# Tuning a minibinder against a bacterial UPF0260 protein

The target is the bacterial UPF0260 protein BSPLISOX_3029: MKDKFWQELSLSEMTRTQWESLCDGCGRCCLHKIEDEDTNEIYFTDVACRYLDEETCQCPHYKTRQSKVPDCLTIYPNWGKKFLWLPTTCAYRLLSENKPLFDWHPLISGDVNSVHLAGISVRGRTYRDDEIPQEEVYKHVINWVE

The starting design is a 64-residue minibinder: QFFIIFPSGGKRRMTVEEILEFVEYLKRTGGSRRLVRAMIRYLERNRDKLDSSQLERLRRLERQ

Predicted complex (target, then binder):
């Protein structure tokens, strides 16, 4: 039995339980972002999906998220360049690039709160996208997510 | 080209006017110099899409 399955399995080889455990709970993927398509650079904003719980950084409607946000972002093992839409700290992106997980990741630390304590999560740092006019989202670009 | 990417996975192309306003905002507030440079280069490559007022705004940004 391997304690560190992410070092042994490709993303496509993981069970659903293993796959879901890769999420660190940071909430960063729920941020609106700006893409420079020519360079593939991503600039995150602090405007988040209105359904993201700002304290827990979880979607309370995870099981039904597609009914609430029909095109809600779904991460696939063979996502190609779209992994660049994820923050550089995201386990899915790190593993797609053959990089190790950070020490604060719950799978490493054993503590689901370590992502918040390390200052990685969006907890307390976002505006809801129903509070910000779409034409003003660009004013919300931040430098603390890459 | 610059796009806004929504949490839904959808995206929308930013207009020339939005890019100009964004660069003006970033310069005023001391925002990312890298992003400013990238957007100005985009506007320079797409001068044919700018009206005369927008071209004058671009020239002012280039002088700063």
């Amino acid at each position: 039995m391997k304690d560190k399955f992410w070092q042994e399995l490709s993303l496509s080889e993981m069970t659903r339980t293993q796959w879901e455990s890769l999420c660190d709970g940071c909430g960063r993927c729920c941020l609106h972002k700006i893409e420079d398509e020519d360079t593939n650079e991503i600039y995150f904003t602090d405007v988040a999906c209105r359904y993201l719980d700002e304290e827990t950084c979880q979607c309370p409607h995870y099981k039904t998220r597609q009914s609430k946000v029909p095109d809600c972002l779904t991460i696939y093992p063979n996502w190609g360049k779209k992994f660049l839409w994820l923050p550089t700290t995201c386990a899915y992106r790190l593993l797609s690039e053959n990089k190790p997980l950070f020490d604060w990741h719950p799978l490493i630390s054993g503590d689901v709160n370590s992502v918040h304590l390390a200052g990685i999560s969006v907890r307390g740092r976002t505006y809801r996208d129903d509070e910000i006019p779409q034409e003003e989202v660009y004013k919300h670009v931040i430098n603390w997510v890459e | 080209q610059f796009f806004i990417i929504f949490p839904s996975g959808g995206k929308r192309r930013m207009t020339v006017e939005e890019i100009l306003e964004f660069v003006e905002y970033l310069k005023r507030t001391g925002g990312s110099r890298r992003l400013v440079r990238a957007m100005i280069r985009y506007l320079e490559r797409n001068r044919d899409k700018l009206d005369s007022s927008q071209l004058e705004r671009l020239r002012r940004l280039e002088r700063q």

The binder's first strand pairs with the target strand around K33 and E35, and the loop after it lies against target C30, H32 and C49. Binder helix 1 meets target Y138, K139 and V141, while helix 2 faces target D38, E41 and Y43.

All structures and binding changes here are a computer model's predictions, not laboratory observations. In each round, a script mutates the best design so far, called the incumbent.

## Round 1: F2→A + A38→W

Binder F2 rests on target D36, which binder A38 only grazes. What happens when the large residue shrinks and the small one grows?

Result: The pair is predicted to be severely damaging, and the starting design stays. No reliable bound arrangement emerges, so there are no contacts to explain the loss.

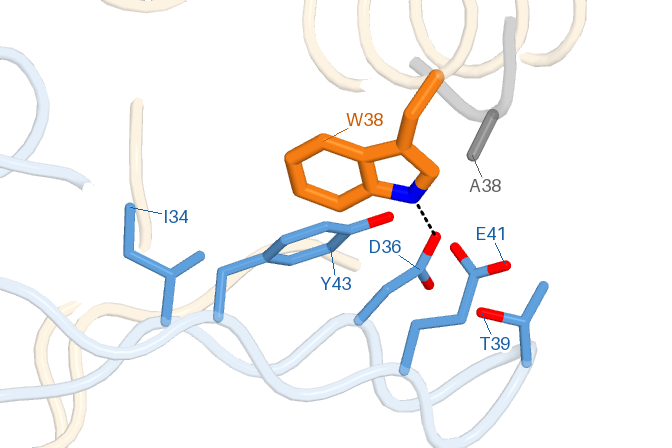
A38→W near target I34, D36 and E41, with the old side chain gray, the new one orange and target residues blue. Dashes in these pictures mark polar contacts in a single prediction; the description keeps to bonds found in a majority of the models.

## Round 2: F3→Y + R34→K

Binder F3 pairs its backbone with target E35 and leans on E37. Binder R34 forms a salt bridge with target E41 and touches Y43. Do conservative swaps matter here?

Result: The modelled interaction gets stronger, and both mutations enter the incumbent. Y3 keeps the old contacts. K34 retains the bridge and lies along target E41 instead of Y43, while binder K11 loses its bridge to target E37. Neither mutation can be credited separately.

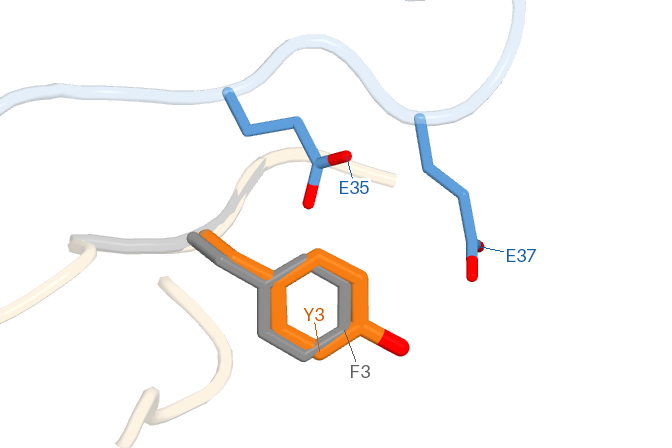
F3→Y beside target E35 and E37.

## Round 3: Y3→H + K34→W

Binder Y3 sits against target E35 and E37, and binder K34 pairs with target E41. How do a smaller ring and an uncharged indole fare?

Result: The variant underperforms in silico. H3 preserves the strand contacts, but W34 merely brushes target Y43. Losing the charge pair with E41 is a plausible cost, even though binder K11 regains target E37.

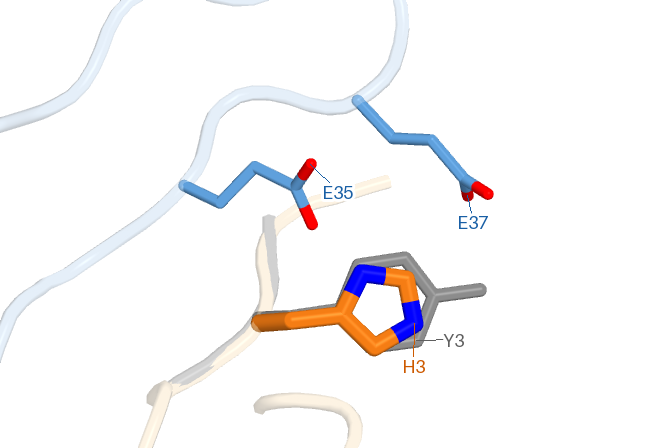
Y3→H beside target E35 and E37.

## Round 4: F2→I + I5→L + F22→V

Binder F2 touches target D36; binder I5 lies on target K33, E35 and W85; binder F22 covers target I34, Y138 and V141. Can a different set of hydrophobic shapes do the job?

Result: The modelled interaction gets weaker. I2 and L5 keep their partners, but V22 reaches only target Y138, and binder P7 loses its backbone hydrogen bond to target L73. Thinner packing may matter in this background.

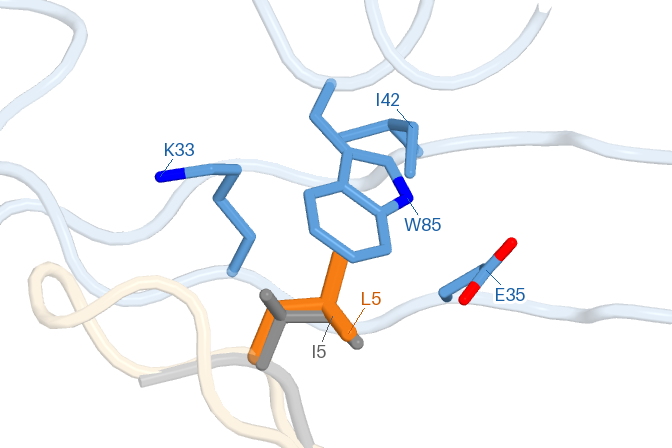
I5→L among target K33, E35, I42 and W85.

## Round 5: F22→V + L35→S

Binder F22 spans target I34, Y138 and V141, while binder L35 meets target Y43 and V141. What if both get smaller?

Result: This is predicted to be damaging. V22 retains only target Y138, and S35 only target Y43. Both leave V141, probably thinning the hydrophobic cover, and binder K11 also loses its bridge to target E35.

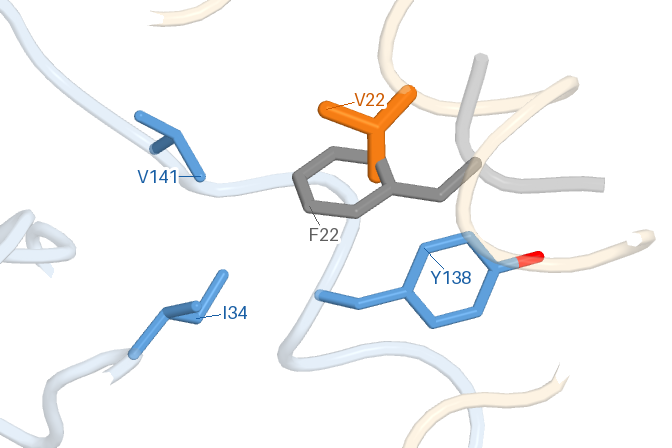
F22→V near target I34, Y138 and V141.

## Round 6: F2→L + I4→L

Binder F2 lies on target D36, and binder I4 scarcely reaches target K33 and I34. Does leucine suit these strand positions?

Result: The incumbent comes out ahead in silico. L2 still meets target D36, L4 picks up target Q134 and V137, and binder R12 gains a hydrogen bond to Q134. These added contacts do not explain the decline.

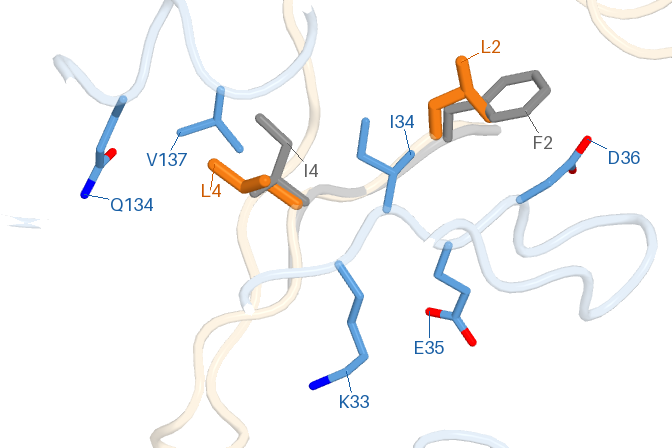
I4→L and F2→L near target K33, I34, D36, Q134 and V137.

## Round 7: G9→L + K34→R

Binder G9 has only glancing contact with target L73 and W85, and binder K34 bridges to target E41. What comes of adding a side chain and restoring arginine?

Result: Modelled binding weakens. R34 keeps the bridge and both touches and hydrogen-bonds to target Y43, while L9 just skims target V69 and D71. Glycine may suit the backbone as it turns into strand 2, but the mutations cannot be separated.

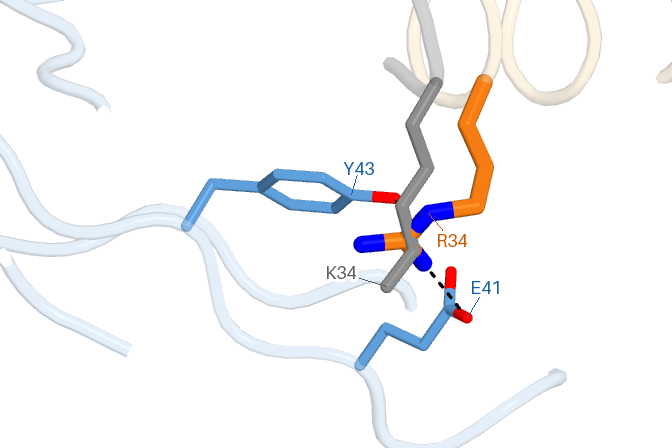
K34→R beside target E41 and Y43.

## Round 8: F2→Y + I5→M

Binder F2 contacts target D36, and binder I5 rests on target K33, E35 and W85. How do an extra hydroxyl and a more flexible chain behave?

Result: Together they underperform in silico. Y2 adds a hydrogen bond to target D36 and M5 keeps the old contacts, while the backbone bond from binder P7 to target L73 disappears. The contacts offer no clear cause.

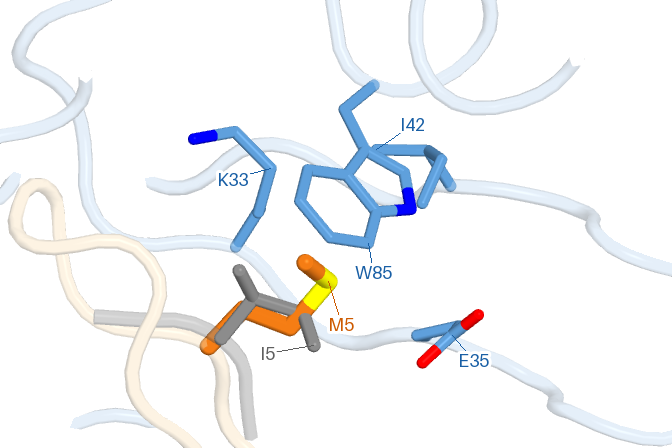
I5→M among target K33, E35, I42 and W85.

## Round 9: F2→N + Y25→I

Binder F2 sits on target D36. Binder Y25 lies against target Y138 and K139 and hydrogen-bonds to the K139 backbone. What happens without these two rings?

Result: The modelled interaction gets much weaker. N2 hardly reaches target E35 and D36, and I25 keeps only its packing against target K139. Lost surface at both positions probably contributes, and isoleucine has no hydroxyl for the hydrogen bond.

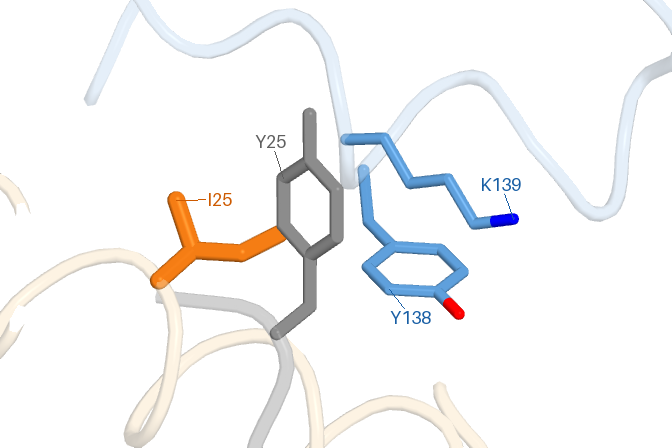
Y25→I beside target Y138 and K139.

## Round 10: F6→L + Y25→T + L35→I

Binder F6 grazes target H32 and Q134, binder Y25 engages target Y138 and K139, and binder L35 meets target Y43 and V141. How does the site respond to leucine and two β-branched residues?

Result: The trio underperforms by a wide margin in silico. L6 remains peripheral, T25 has no lasting target contact, and I35 keeps only target Y43. A looser hold on the target's C-terminal region is a possible reason, and β-branched residues also tend to suit helices less well.

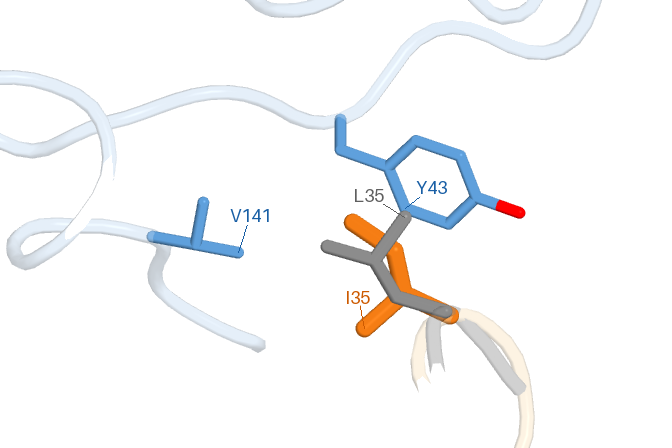
L35→I near target Y43 and V141.

## Round 11: K11→L + R45→W

Binder K11 forms a salt bridge with target E35, as binder R45 does with target D38. Can hydrophobic residues stand in for them?

Result: The change is predicted to be highly damaging, and no dependable pose is found. Removing positive charges opposite an acidic stretch is a reasonable explanation, though their individual importance is unknown.

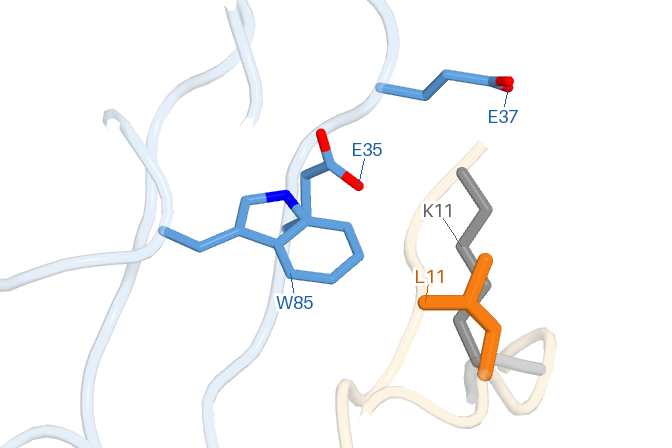
K11→L near target E35, E37 and W85.

## Round 12: F22→V + Y25→H + L35→V

Binder F22, Y25 and L35 together cover target I34, Y43, Y138, K139 and V141. What if all three shrink?

Result: The set is predicted to be tolerated, scoring about level with the incumbent, which stays. V22 keeps target Y138, V35 keeps target Y43, and H25 only brushes target K139. Binder F2 and I4 now settle on target I34, with I4 also reaching Y138, so the strand may compensate for the helices.

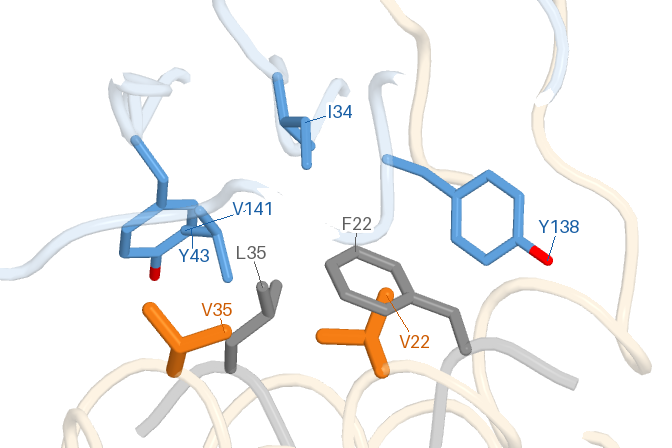
F22→V and L35→V near target I34, Y43, Y138 and V141.

## Round 13: F2→M + Y25→H

Binder F2 touches target D36, while binder Y25 meets target Y138 and K139. How does histidine fare with methionine as its companion?

Result: The modelled interaction gets weaker. M2 reaches target I34 as well as D36, but H25 only packs against target K139, without the hydrogen bond. Binder F22 also leaves target I34. Since H25 was tolerated in round 12, its effect may depend on its neighbours.

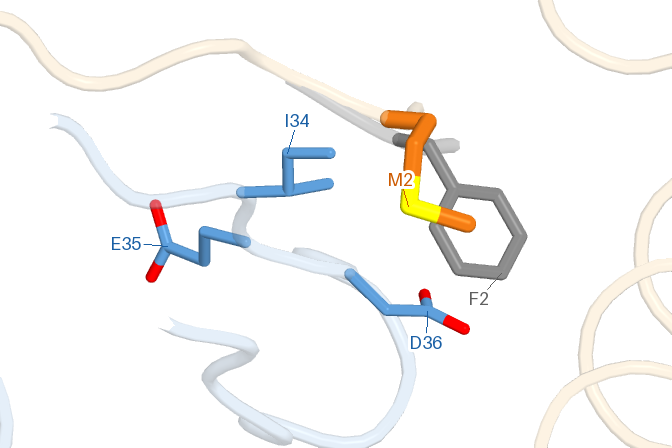
F2→M near target I34, E35 and D36.

## Round 14: I4→W + I5→M

Binder I4 makes marginal contact with target K33 and I34, and binder I5 lies on target K33, E35 and W85. What do an indole and a methionine do mid-strand?

Result: The pair is predicted to be advantageous and joins the incumbent. W4 packs against target K33, I34, V137 and Y138, while M5 keeps the old partners. The broad indole probably fills space between the target's strand and helix that isoleucine left open. The gain comes despite binder P7 losing its bond to target L73.

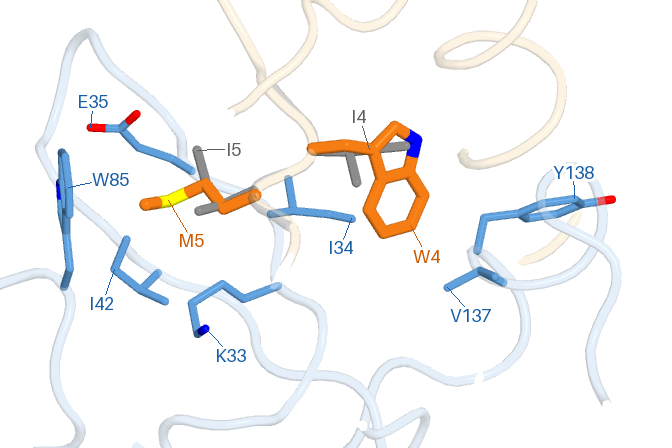
I5→M and I4→W among target K33, I34, W85, V137 and Y138.

## Round 15: M5→N + L35→K

Binder M5 rests on target K33, E35 and W85, and binder L35 on target Y43. Can these positions turn polar?

Result: Predicted binding drops sharply. N5 hydrogen-bonds to target E35 but leaves W85, while K35 still touches target Y43. The new bond probably cannot repay the lost hydrophobic contact, and lysine may be costly to bury.

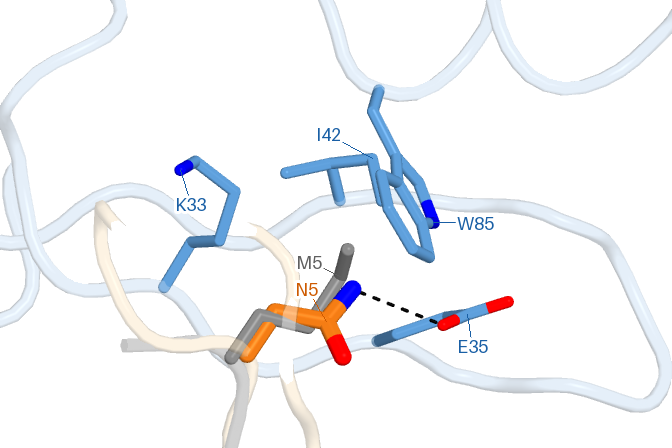
M5→N among target K33, E35, I42 and W85.

## Round 16: F2→Y + W4→I + L35→M

Binder F2 now touches target I34 and D36, binder W4 spans target K33, I34, V137 and Y138, and binder L35 meets target Y43. What follows from reshaping all three?

Result: The variant falls far behind in silico. Y2 hydrogen-bonds to target D36 but leaves I34, M35 stays on target Y43, and I4 retains only target V137. Losing the indole's reach is a likely contributor.

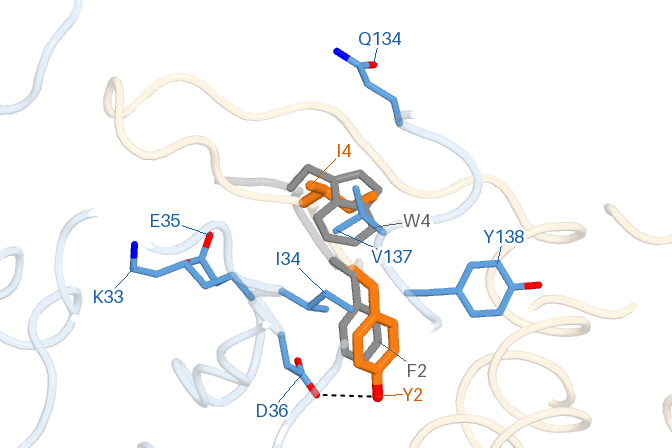
W4→I and F2→Y near target K33, I34, D36, V137 and Y138.

## Round 17: F2→I + M5→L + F22→V

Binder F2 contacts target I34 and D36; binder M5 contacts target K33, E35 and W85; binder F22 covers target I34, Y138 and V141. How do the residues from round 4 fare alongside W4?

Result: The variant outperforms the incumbent in silico and replaces it. I2 only skims target I34 and E35, L5 keeps target K33 and W85, and V22 keeps target Y138. Binder W4 extends to target T45, L35 gains target I34, and K11 regains target E37.

This sequence differs from round 4's only at position 4, which isolates tryptophan as the reason for its higher predicted standing. W4 may supply the packing that the smaller residues give up.

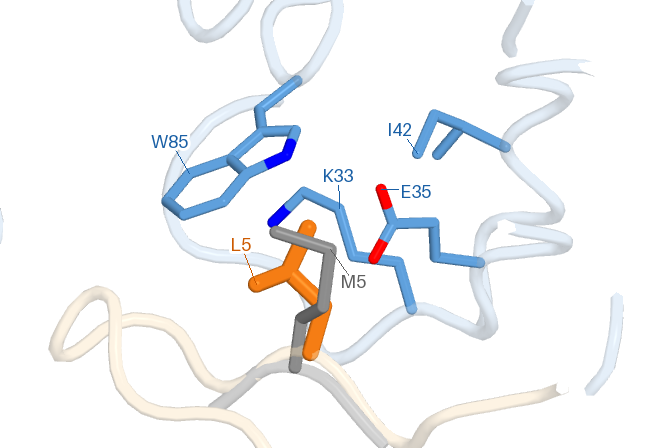
M5→L among target K33, E35, I42 and W85.

## What this target wants

The best design comes from round 17 and far outperforms the start in silico, with a confidently predicted interface. It carries F2→I + F3→Y + I4→W + I5→L + F22→V + R34→K.

Its sequence is: QIYWLFPSGGKRRMTVEEILEVVEYLKRTGGSRKLVRAMIRYLERNRDKLDSSQLERLRRLERQ

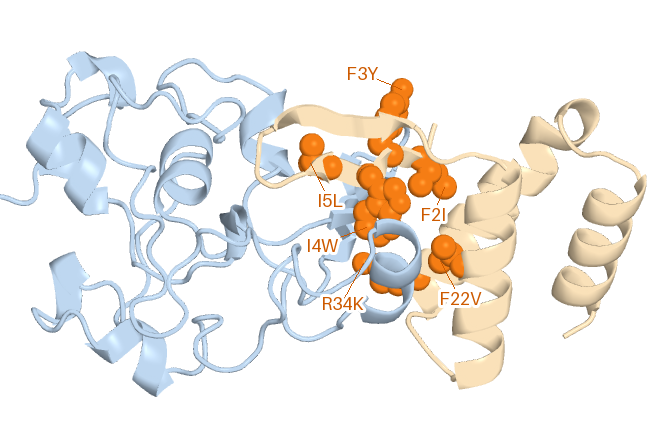
The final complex, with the target pale blue, the binder pale orange and side chains that differ from the start as orange spheres.

The predictions favor a binder strand paired with the target's, through backbone bonds from binder positions 1, 3 and 5 to target E37, E35 and K33. Binder P7 then nestles against target C30, H32 and C49. The clearest side-chain preference is tryptophan at binder position 4, reaching from target K33 and I34 to V137 and Y138. Next to it, position 5 suits leucine or methionine against target W85.

Opposite the acidic stretch, the predictions favor positive charge: binder K11 for target E35 and E37, K34 for E41, and R45 for D38. On the helices, the best design keeps Y25 against target Y138 and K139, and L35 against target I34, Y43 and V141. Binder positions 2 and 22 can be smaller hydrophobic residues when W4 is present.

The changes to avoid, all seen in combinations, are hydrophobic replacements for those positive charges, polar residues at binder positions 5 and 35, alanine or asparagine at 2, and isoleucine or threonine at 25. Extra side-chain hydrogen bonds to target E35 or D36 do not rescue any variant in these predictions.